# Fitting an antibody to flagellar protein FlbT

How does a binder cover a greasy surface that has charges scattered through it? This site on flagellar protein FlbT mixes leucines, isoleucines and phenylalanines with arginines and acids, across strands, helices and loops. Burying nonpolar groups is generally favorable, but taking water away from a charge has a cost.

The target sequence is: MALNLTLKPFERIIVNGCLMRNGGRKSTITVETRADIIRETDLLSPGAATTPVTAAYFLIQSALIDAEGRDKAVKAAQERLAALVGAFSAEMSGHVFEAANNVSRGEYFTALRNLRPLMAREAELLGTAEGERA

The starting antibody Fv is: VH: QVQLQESGAGLVKPSETLSLTCGVAGGSIEFAYWSWIRQPPGKGLEWIGEIIPLISTYYNPSLKSRVTISVDTSKSQFSLKLSSVTAADTAVYYCARDNNGFLPGGYFAYWGQGTLVTVSS VL: DIQMTQSPSILSASVGDRVTITCRASQSIYAYLAWYQQKPGKAPTLVIYDASKLQSGVPSRFSGTESGTEFTLTISSLQPDDFATYYCQQYYSKPFTFGQGTKLEIK

Modelled complex:
């Protein structure tokens, strides 16, 4: 199983926790074996975690990236995930349980993917709430 | 748009502890990287350290034995304590938010106004 | 610690001039370099990040380049608002360190 990654000039990616930056030309890299790959656009910027789901995302992201702070980030992430269980429908709460399980197993990339449907739903709810108050 | 404001005593006696607080408005304090940076009058900038609430704290080795950075999330504030100060610690002190989401560390697009702290014997 | 050496320390120029300020790192910092502008009594303001990327709201006459461990800030046509002190800063590794500054003065 191979994955082709096309990188813009100077674009950064993280491969299995290793931060890399492309050179000054567009390039394509073939990843021939399984790897955990994060593009810069997959990361939540500091200060952008303004909702319960984005808070959990940021903490799991921190556990992935920051080895020094990992244990504390994991603990905080699990506390935030536990608080989310009652906030969503049963279907959406399944994603919260999957994320929590993956965090416990050290599968941080998978945990981030588990939260993406919740982030999308949360954004809809916040957008709808703004419109309904008008 | 995050806004930062330093506060604290502007005059500190030698050997005492400098204590400053940065108030954070317009954004979450818990999920961001916060730094203290200082500038002696007429001189350049020195990074003091950073705090990532709930995760880590990192200090400039030149100050590590004397510096503590902490956060109070309920008040949306983070603080600097610098012990055993001397005249060399006289500076304008800034708080700032790191804008780089990748490791290592970052650059600062959001700064407080700065507050002068004078260490006078 | 990574040392950042700026040159010149003082640069005299006139409105309309093209100026270049140089910053050299004591080791490779890749593109982890920012430029700040600071006016007297004010906090620094970010001009360039990632060695060459222009911060939002900064005029396009500012630009940054990198070559190995040497970084430049260029202002293509000086305006009165551009007279200030400029600092480079590396953020490749902690402690983050700044150059000593370049004061850009009106001739």
């Amino acid at each position: 199983m191979a994955l082709n990654l096309t990188l813009k000039p100077f674009e950064r990616i993280i491969v299995n926790g290793c931060l890399m930056r492309n050179g000054g030309r567009k390039s394509t890299i073939t990843v021939e074996t399984r790897a955990d790959i994060i593009r810069e656009t997959d990361l939540l910027s500091p200060g952008a975690a303004t909702t319960p789901v984005t808070a959990a995302y940021f903490l799991i992201q921190s556990a992935l990236i920051d080895a020094e702070g990992r244990d504390k980030a994991v603990k905080a992430a699990q506390e935030r995930l536990a608080a989310l269980v009652g906030a969503f429908s049963a279907e959406m709460s399944g994603h919260v349980f999957e994320a929590a399980n993956n965090v416990s197993r050290g599968e941080y990339f998978t945990a981030l993917r588990n939260l993406r449907p919740l982030m999308a739903r949360e954004a809809e709810l916040l957008g709808t709430a703004e419109g309904e108050r008008a | 748009q995050v806004q930062l404001q330093e506060s604290g005593a502007g005059l500190v006696k030698p050997s005492e502890t400098l204590s400053l607080t940065c108030g954070v408005a317009g954004g979450s304090i818990e999920f961001a990287y916060w730094s203290w940076i200082r500038q002696p009058p007429g001189k350049g900038l020195e990074w003091i350290g950073e705090i990532i609430p709930l995760i880590s704290t990192y200090y400039n080795p030149s100050l590590k034995s004397r510096v503590t950075i902490s956060v109070d999330t309920s008040k949306s504030q983070f603080s600097l304590k610098l012990s055993s100060v001397t005249a060399a610690d006289t500076a304008v002190y800034y708080c700032a938010r790191d804008n780089n989401g990748f490791l290592p560390g970052g650059y600062f697009a959001y700064w407080g106004q700065g507050t002068l702290v004078t260490v006078s014997s | 610690d990574i040392q950042m050496t700026q040159s010149p320390s003082i640069l005299s120029a006139s409105v309309g001039d093209r100026v270049t300020i140089t910053c050299r790192a004591s080791q490779s910092i890749y593109a982890y370099l920012a430029w700040y502008q600071q006016k007297p009594g004010k906090a620094p303001t970010l001009v360039i990040y990632d060695a060459s990327k222009l911060q939002s709201g900064v005029p396009s006459r500012f630009s940054g380049t990198e070559s190995g461990t040497e970084f430049t800030l260029t202002i293509s046509s000086l305006q009165p608002d551009d007279f200030a002190t400029y600092y480079c800063q590396q953020y490749y590794s902690k402690p983050f360190t700044f150059g000593q500054g370049t004061k850009l003065e009106i001739k």

Every structure and outcome here is a computer prediction, not a measurement. Binder residues carry the label VH or VL, and unlabeled residues belong to the target. Numbering runs sequentially along each chain and follows no antibody scheme. Each variant adds one mutation to the running best, which at first is the starting Fv.

## The VH loops

VH F31, in CDR-H1, rests against A49, A55, F58, L59 and R80, and its backbone hydrogen-bonds to that of G47. Does the VH F31R variant hold onto the target as well as before?

No, it is predicted to hold on far less well, and it is dropped. The arginine cannot be placed reliably, so any explanation is tentative, but a positive charge probably fits poorly among nonpolar residues and beside R80.

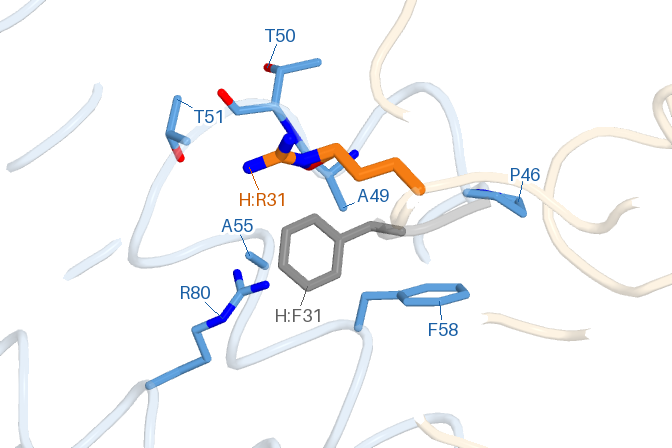
VH F31R, with the old side chain gray, the new one orange, and target residues including A55, F58 and R80 blue. The close-ups each come from a single predicted structure, whose polar contacts are dashed; only those that persist from model to model count as bonds in the text.

Suppose VH F31T replaces that same ring with a small, uncharged side chain. What happens to binding?

Predicted binding stays about level, and the starting Fv remains the running best. Threonine keeps the G47 bond, still touches A49, A55 and F58, and adds a hydrogen bond to the backbone of A49. That bond may offset its lost contacts with L59 and R80, and the loss of VL Y32's contact with R12.

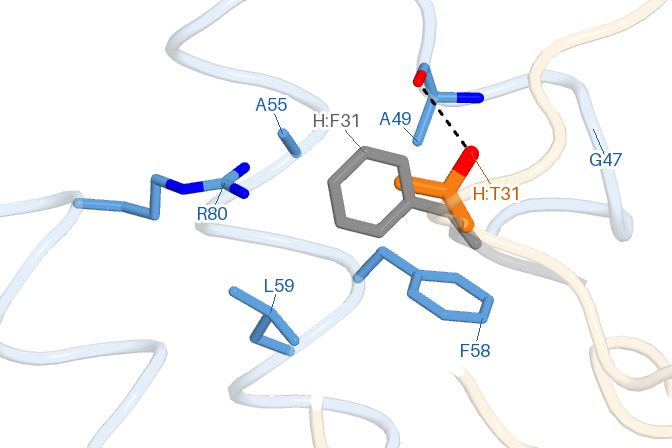
VH F31T among target G47, A49, A55, F58, L59 and R80.

VH N99, in CDR-H3, has no lasting contact with the target. Would VH N99F disrupt binding?

No, it enhances predicted binding, and this variant becomes the running best. The phenylalanine finds no steady partner either, so its own contacts do not explain the gain. VH P104 now meets D66, which may reflect a change in how the loop sits.

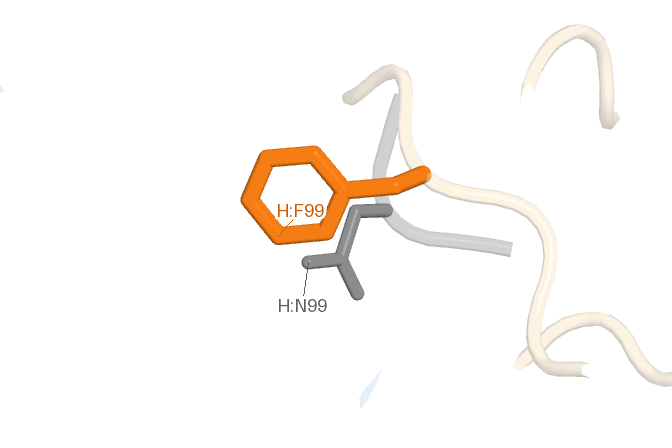
VH N99F, with no target residue near enough to be drawn.

## Around the target's strands

VL D50, in CDR-L2, forms a salt bridge with R12. Does the VL D50S variant grip the target as well as the running best?

No, its computed grip is far weaker, so the aspartate stays. Serine makes no steady contact, and the losses spread: VL Y32 leaves R12, VL A31 leaves R21, and VH P104 leaves D66. The charge pair probably helps hold R12 where neighboring binder residues can gather around it.

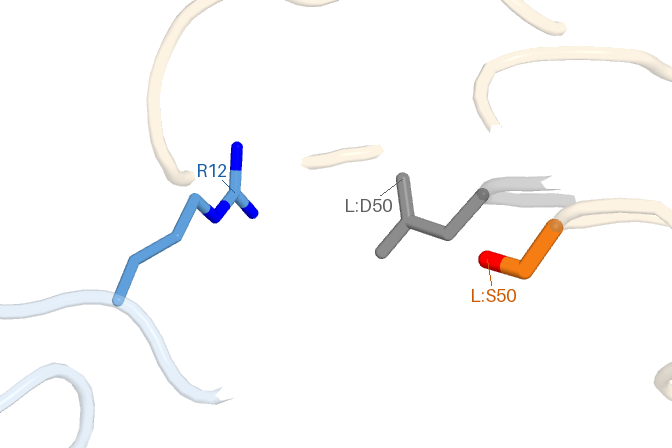
VL D50S beside target R12.

VH F102, in CDR-H3, nestles among R12, I13, I14, L19, R39, E40 and L43. What happens to binding with VH F102L?

Predicted binding decreases, and the mutation is set aside. Leucine still reaches R12, E40 and L43, but misses I13, I14, L19 and R39. Being nonpolar seems insufficient here without the reach and flat shape of the ring.

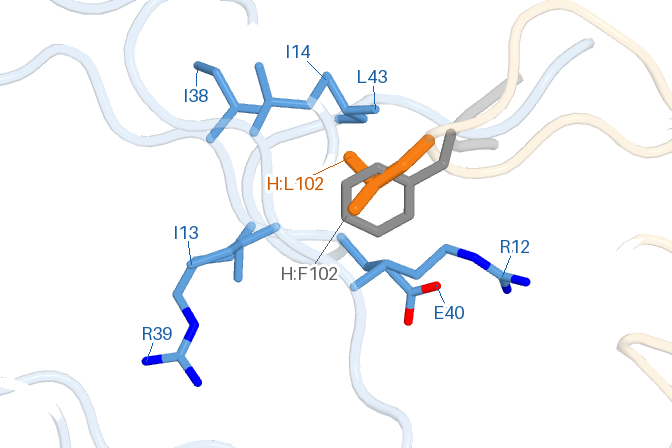
VH F102L among target residues including R12, I14, E40 and L43.

## CDR-H1 and CDR-L1

VH Y33 lies against P46 and F58. Would VH Y33H disrupt binding?

Yes, modelled binding suffers, and the tyrosine is kept. Histidine has no stable partner on the target. Although VH L103 picks up I65, VH F31 loses its G47 bond, VH A32 loses P46, and VH F102 loses I14. A smaller, more polar ring is probably a poorer match for proline and phenylalanine.

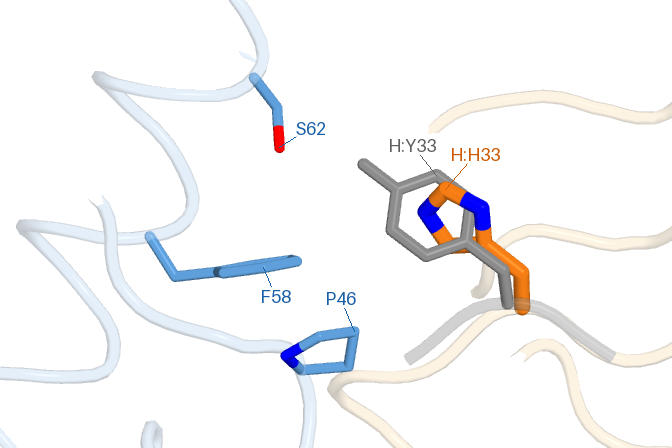
VH Y33H near target P46, F58 and S62.

Next door, VH A32 touches P46. Does the VH A32I variant hold on as well as before?

No, it is expected to hold on less well, so the alanine remains. Isoleucine touches G47 instead, while VH Y33 parts from P46, VH P104 from D66, and VL A31 from R21. The branched side chain may be too bulky to let the binder settle against this target loop.

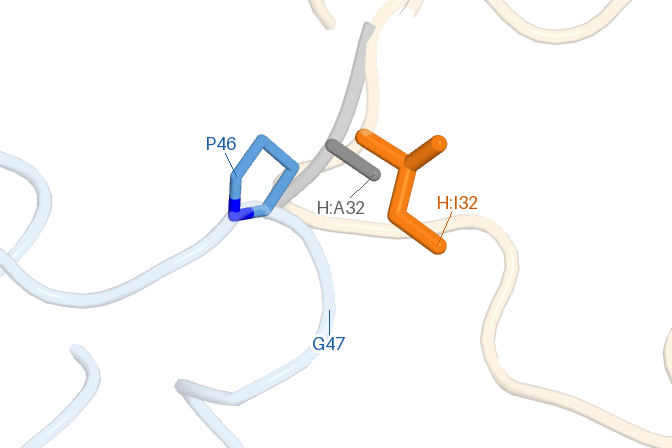
VH A32I beside target P46 and G47.

Over in CDR-L1, VL A31 sits against R21. If VL A31G takes away its methyl group, what happens to binding?

Predicted binding increases, and the mutation joins VH N99F in the running best. Glycine only grazes R12 and R21, but the backbone of VL Y30 now hydrogen-bonds to R12. VL K53 also trades its closeness to the like-charged R12 for a salt bridge with E40, though VH Y33 loses P46. The missing side chain, or glycine's freer backbone, plausibly lets the loop fit more snugly.

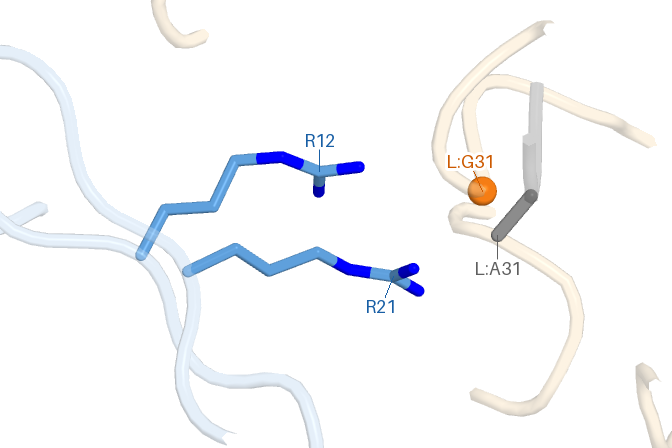
VL A31G near target R12 and R21.

In this running best, VH Y33 leans on F58 alone. Would VH Y33R weaken binding?

Yes, computed binding is weaker, and the running best is unchanged. Like histidine before it, arginine forms no lasting contact. Together the two results suggest that F58 prefers a broad aromatic neighbor to a more polar or charged one.

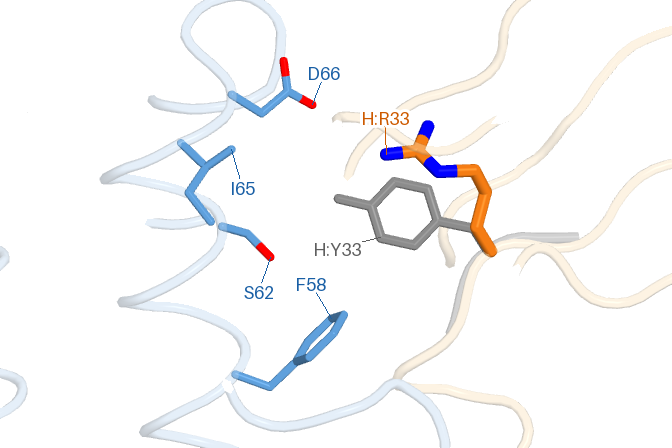
VH Y33R with target F58, S62, I65 and D66.

VL G31 only brushes R12 and R21. With a large ring there, does the VL G31W variant hold the target equally well?

No, its predicted hold is far weaker, and glycine stays. Tryptophan does lie against R21, while VH Y33 regains P46 and VH S56 bonds to D66. However, R12 loses its hydrogen bonds with VL Y32 and the VL Y30 backbone, and VH F31 loses R80. The bulk probably pries the loop away from R12.

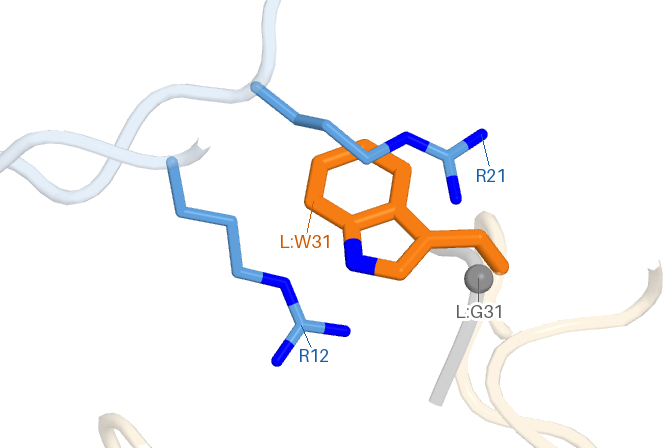
VL G31W beside target R12 and R21.

VL Y32 both lies against R12 and hydrogen-bonds to it. What does VL Y32V do to binding?

Binding falls in the prediction, so the variant is discarded. Valine hardly reaches R12. New contacts appear elsewhere, from VH S56 and VH Y58 to D66 and from VH F102 to I13, but they apparently cannot replace a ring laid against the arginine.

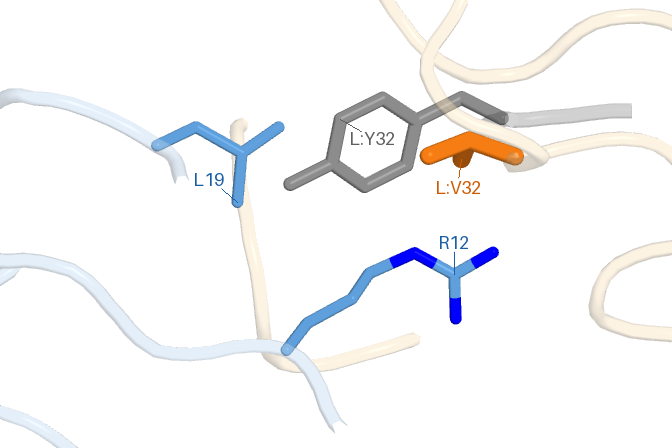
VL Y32V near target R12 and L19.

## CDR-H3 and its VL neighbors

VH F102 currently touches R12, I14, L19, R39, E40 and L43. Would adding a hydroxyl through VH F102Y disrupt binding?

Yes, predicted binding drops, and phenylalanine is retained. Tyrosine keeps R12, E40 and L43 but gives up I14, L19 and R39, although VH L103 now meets L19. A hydroxyl is costly to bury without a partner, which may push the ring away from the nonpolar residues.

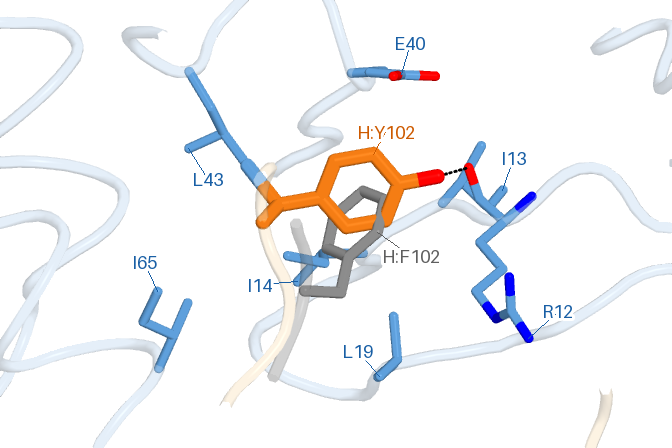
VH F102Y among target residues including R12, I14, L19, E40 and L43.

VH F102V puts a short, branched side chain into that same cluster. Does this variant hold on as well as the running best?

No, it is modelled as holding on less well, and it is not carried forward. Valine touches only L43, the salt bridge from VH E30 to R80 disappears, and VH P104 leaves D66. Like leucine, valine seems too small to span the patch.

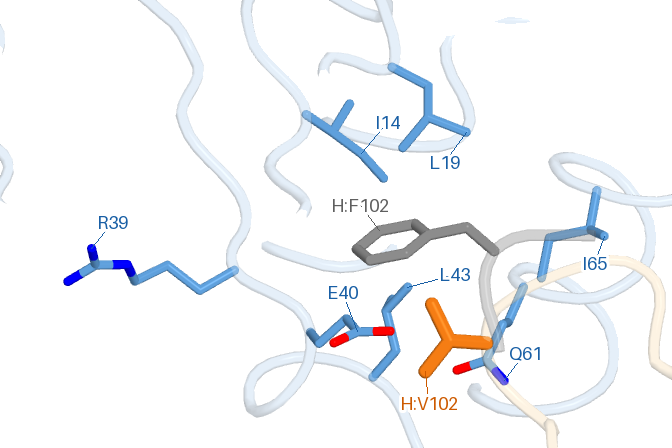
VH F102V with target residues including I14, L19, E40 and L43.

Return to VL G31, with its glancing approach to R12 and R21. What happens to binding if VL G31Q supplies a flexible, polar side chain?

Computed binding decreases sharply, and glycine again stays. Glutamine hydrogen-bonds to R21, and VH Y33 replaces VH F99 against P46, a contact the latter has in the running best. But R12 loses both its bond to the VL Y30 backbone and its salt bridge with VL D50. As with tryptophan, contact with R21 appears to come at the expense of the arrangement around R12.

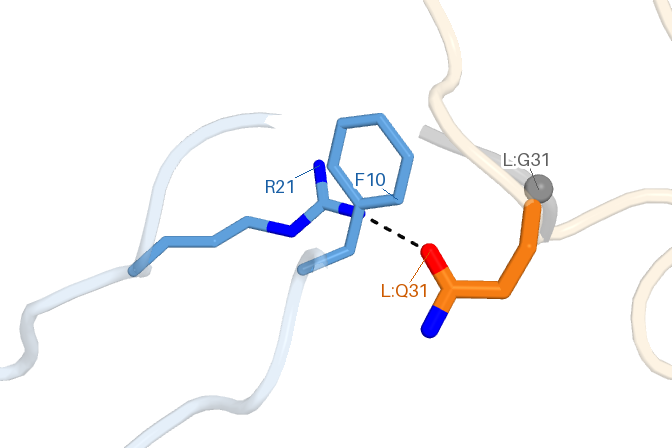
VL G31Q near target F10 and R21, with the old binder laid onto the new pose.

Another glycine, VH G101, makes only faint contact with L43 and I65. Would VH G101L disrupt binding?

No, binding is predicted to improve, and this variant becomes the running best. Leucine settles against E40, L43 and S45, probably covering surface that glycine left open. Elsewhere, VH S56 bonds to D66, VH Y33 takes over P46 from VH F99, and VL D50 is no longer close to the like-charged E40, which may also help.

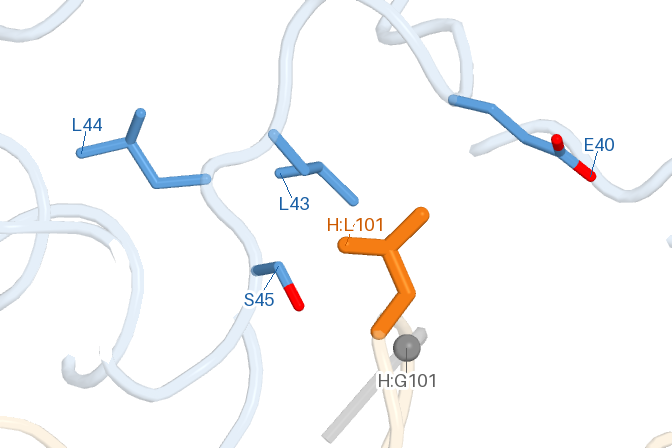
VH G101L with target E40, L43, L44 and S45.

VL Y32 still offers R12 both a ring and a hydrogen bond. Does the VL Y32F variant hold on as well as before?

Yes, it is predicted to hold on about as well, and the running best keeps its tyrosine. Phenylalanine loses the hydrogen bond but stays against R12 and also touches L19. Set beside the valine result, this suggests that the ring matters more than the hydroxyl.

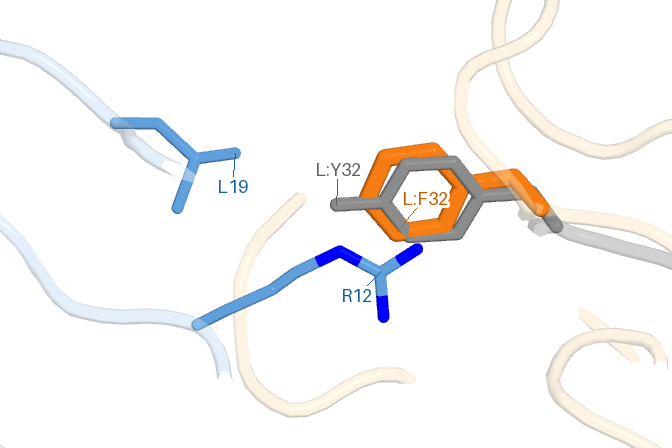
VL Y32F beside target R12 and L19.

VL Y30 hydrogen-bonds through its backbone to R12 and R21. What happens to binding with VL Y30F?

Predicted binding stays about where it is, and so the running best stands. The bonds to both arginines persist, as is reasonable for interactions that do not use the side chain's hydroxyl.

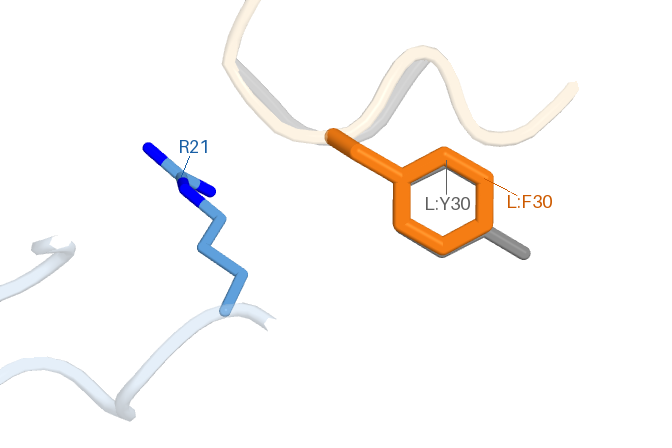
VL Y30F near target R21.

## The whole interface

The best design overall carries VH N99F, VH G101L and VL A31G. It is predicted to bind far better than the starting Fv, and its interface is modelled with confidence.

Its sequence is: VH: QVQLQESGAGLVKPSETLSLTCGVAGGSIEFAYWSWIRQPPGKGLEWIGEIIPLISTYYNPSLKSRVTISVDTSKSQFSLKLSSVTAADTAVYYCARDFNLFLPGGYFAYWGQGTLVTVSS VL: DIQMTQSPSILSASVGDRVTITCRASQSIYGYLAWYQQKPGKAPTLVIYDASKLQSGVPSRFSGTESGTEFTLTISSLQPDDFATYYCQQYYSKPFTFGQGTKLEIK

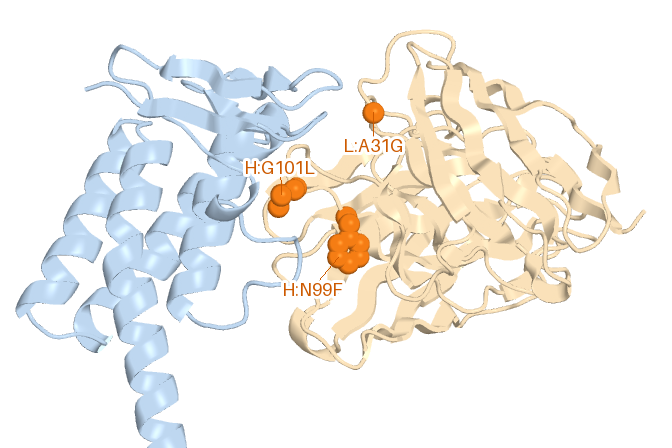
The final complex, with the target pale blue, the binder pale orange, and side chains that differ from the start as orange spheres.

So what does FlbT want from a binder? Around R12, the predictions favor an acid at VL 50, an aromatic ring at VL 32, and glycine at VL 31, the only residue tried there that leaves the VL Y30 backbone bonded to R12. Tyrosine and phenylalanine serve about equally at VL 30 and VL 32.

In CDR-H3, they favor phenylalanine at VH 102 to reach I14 and L19, leucine at VH 101 against L43, and phenylalanine at VH 99, whose benefit may be indirect. In CDR-H1, they favor phenylalanine or threonine at VH 31, a small residue at VH 32, and tyrosine at VH 33 against F58. Salt bridges from VH E30 to R80 and from VL E66 to R21 also appear in the modelled interface, though no variant tests them directly.

The predictions argue against arginine at VH 31, arginine or histidine at VH 33, added bulk at VH 32 or VL 31, a smaller or hydroxyl-bearing side chain at VH 102, and giving up either the acid or the ring that VL sets against R12.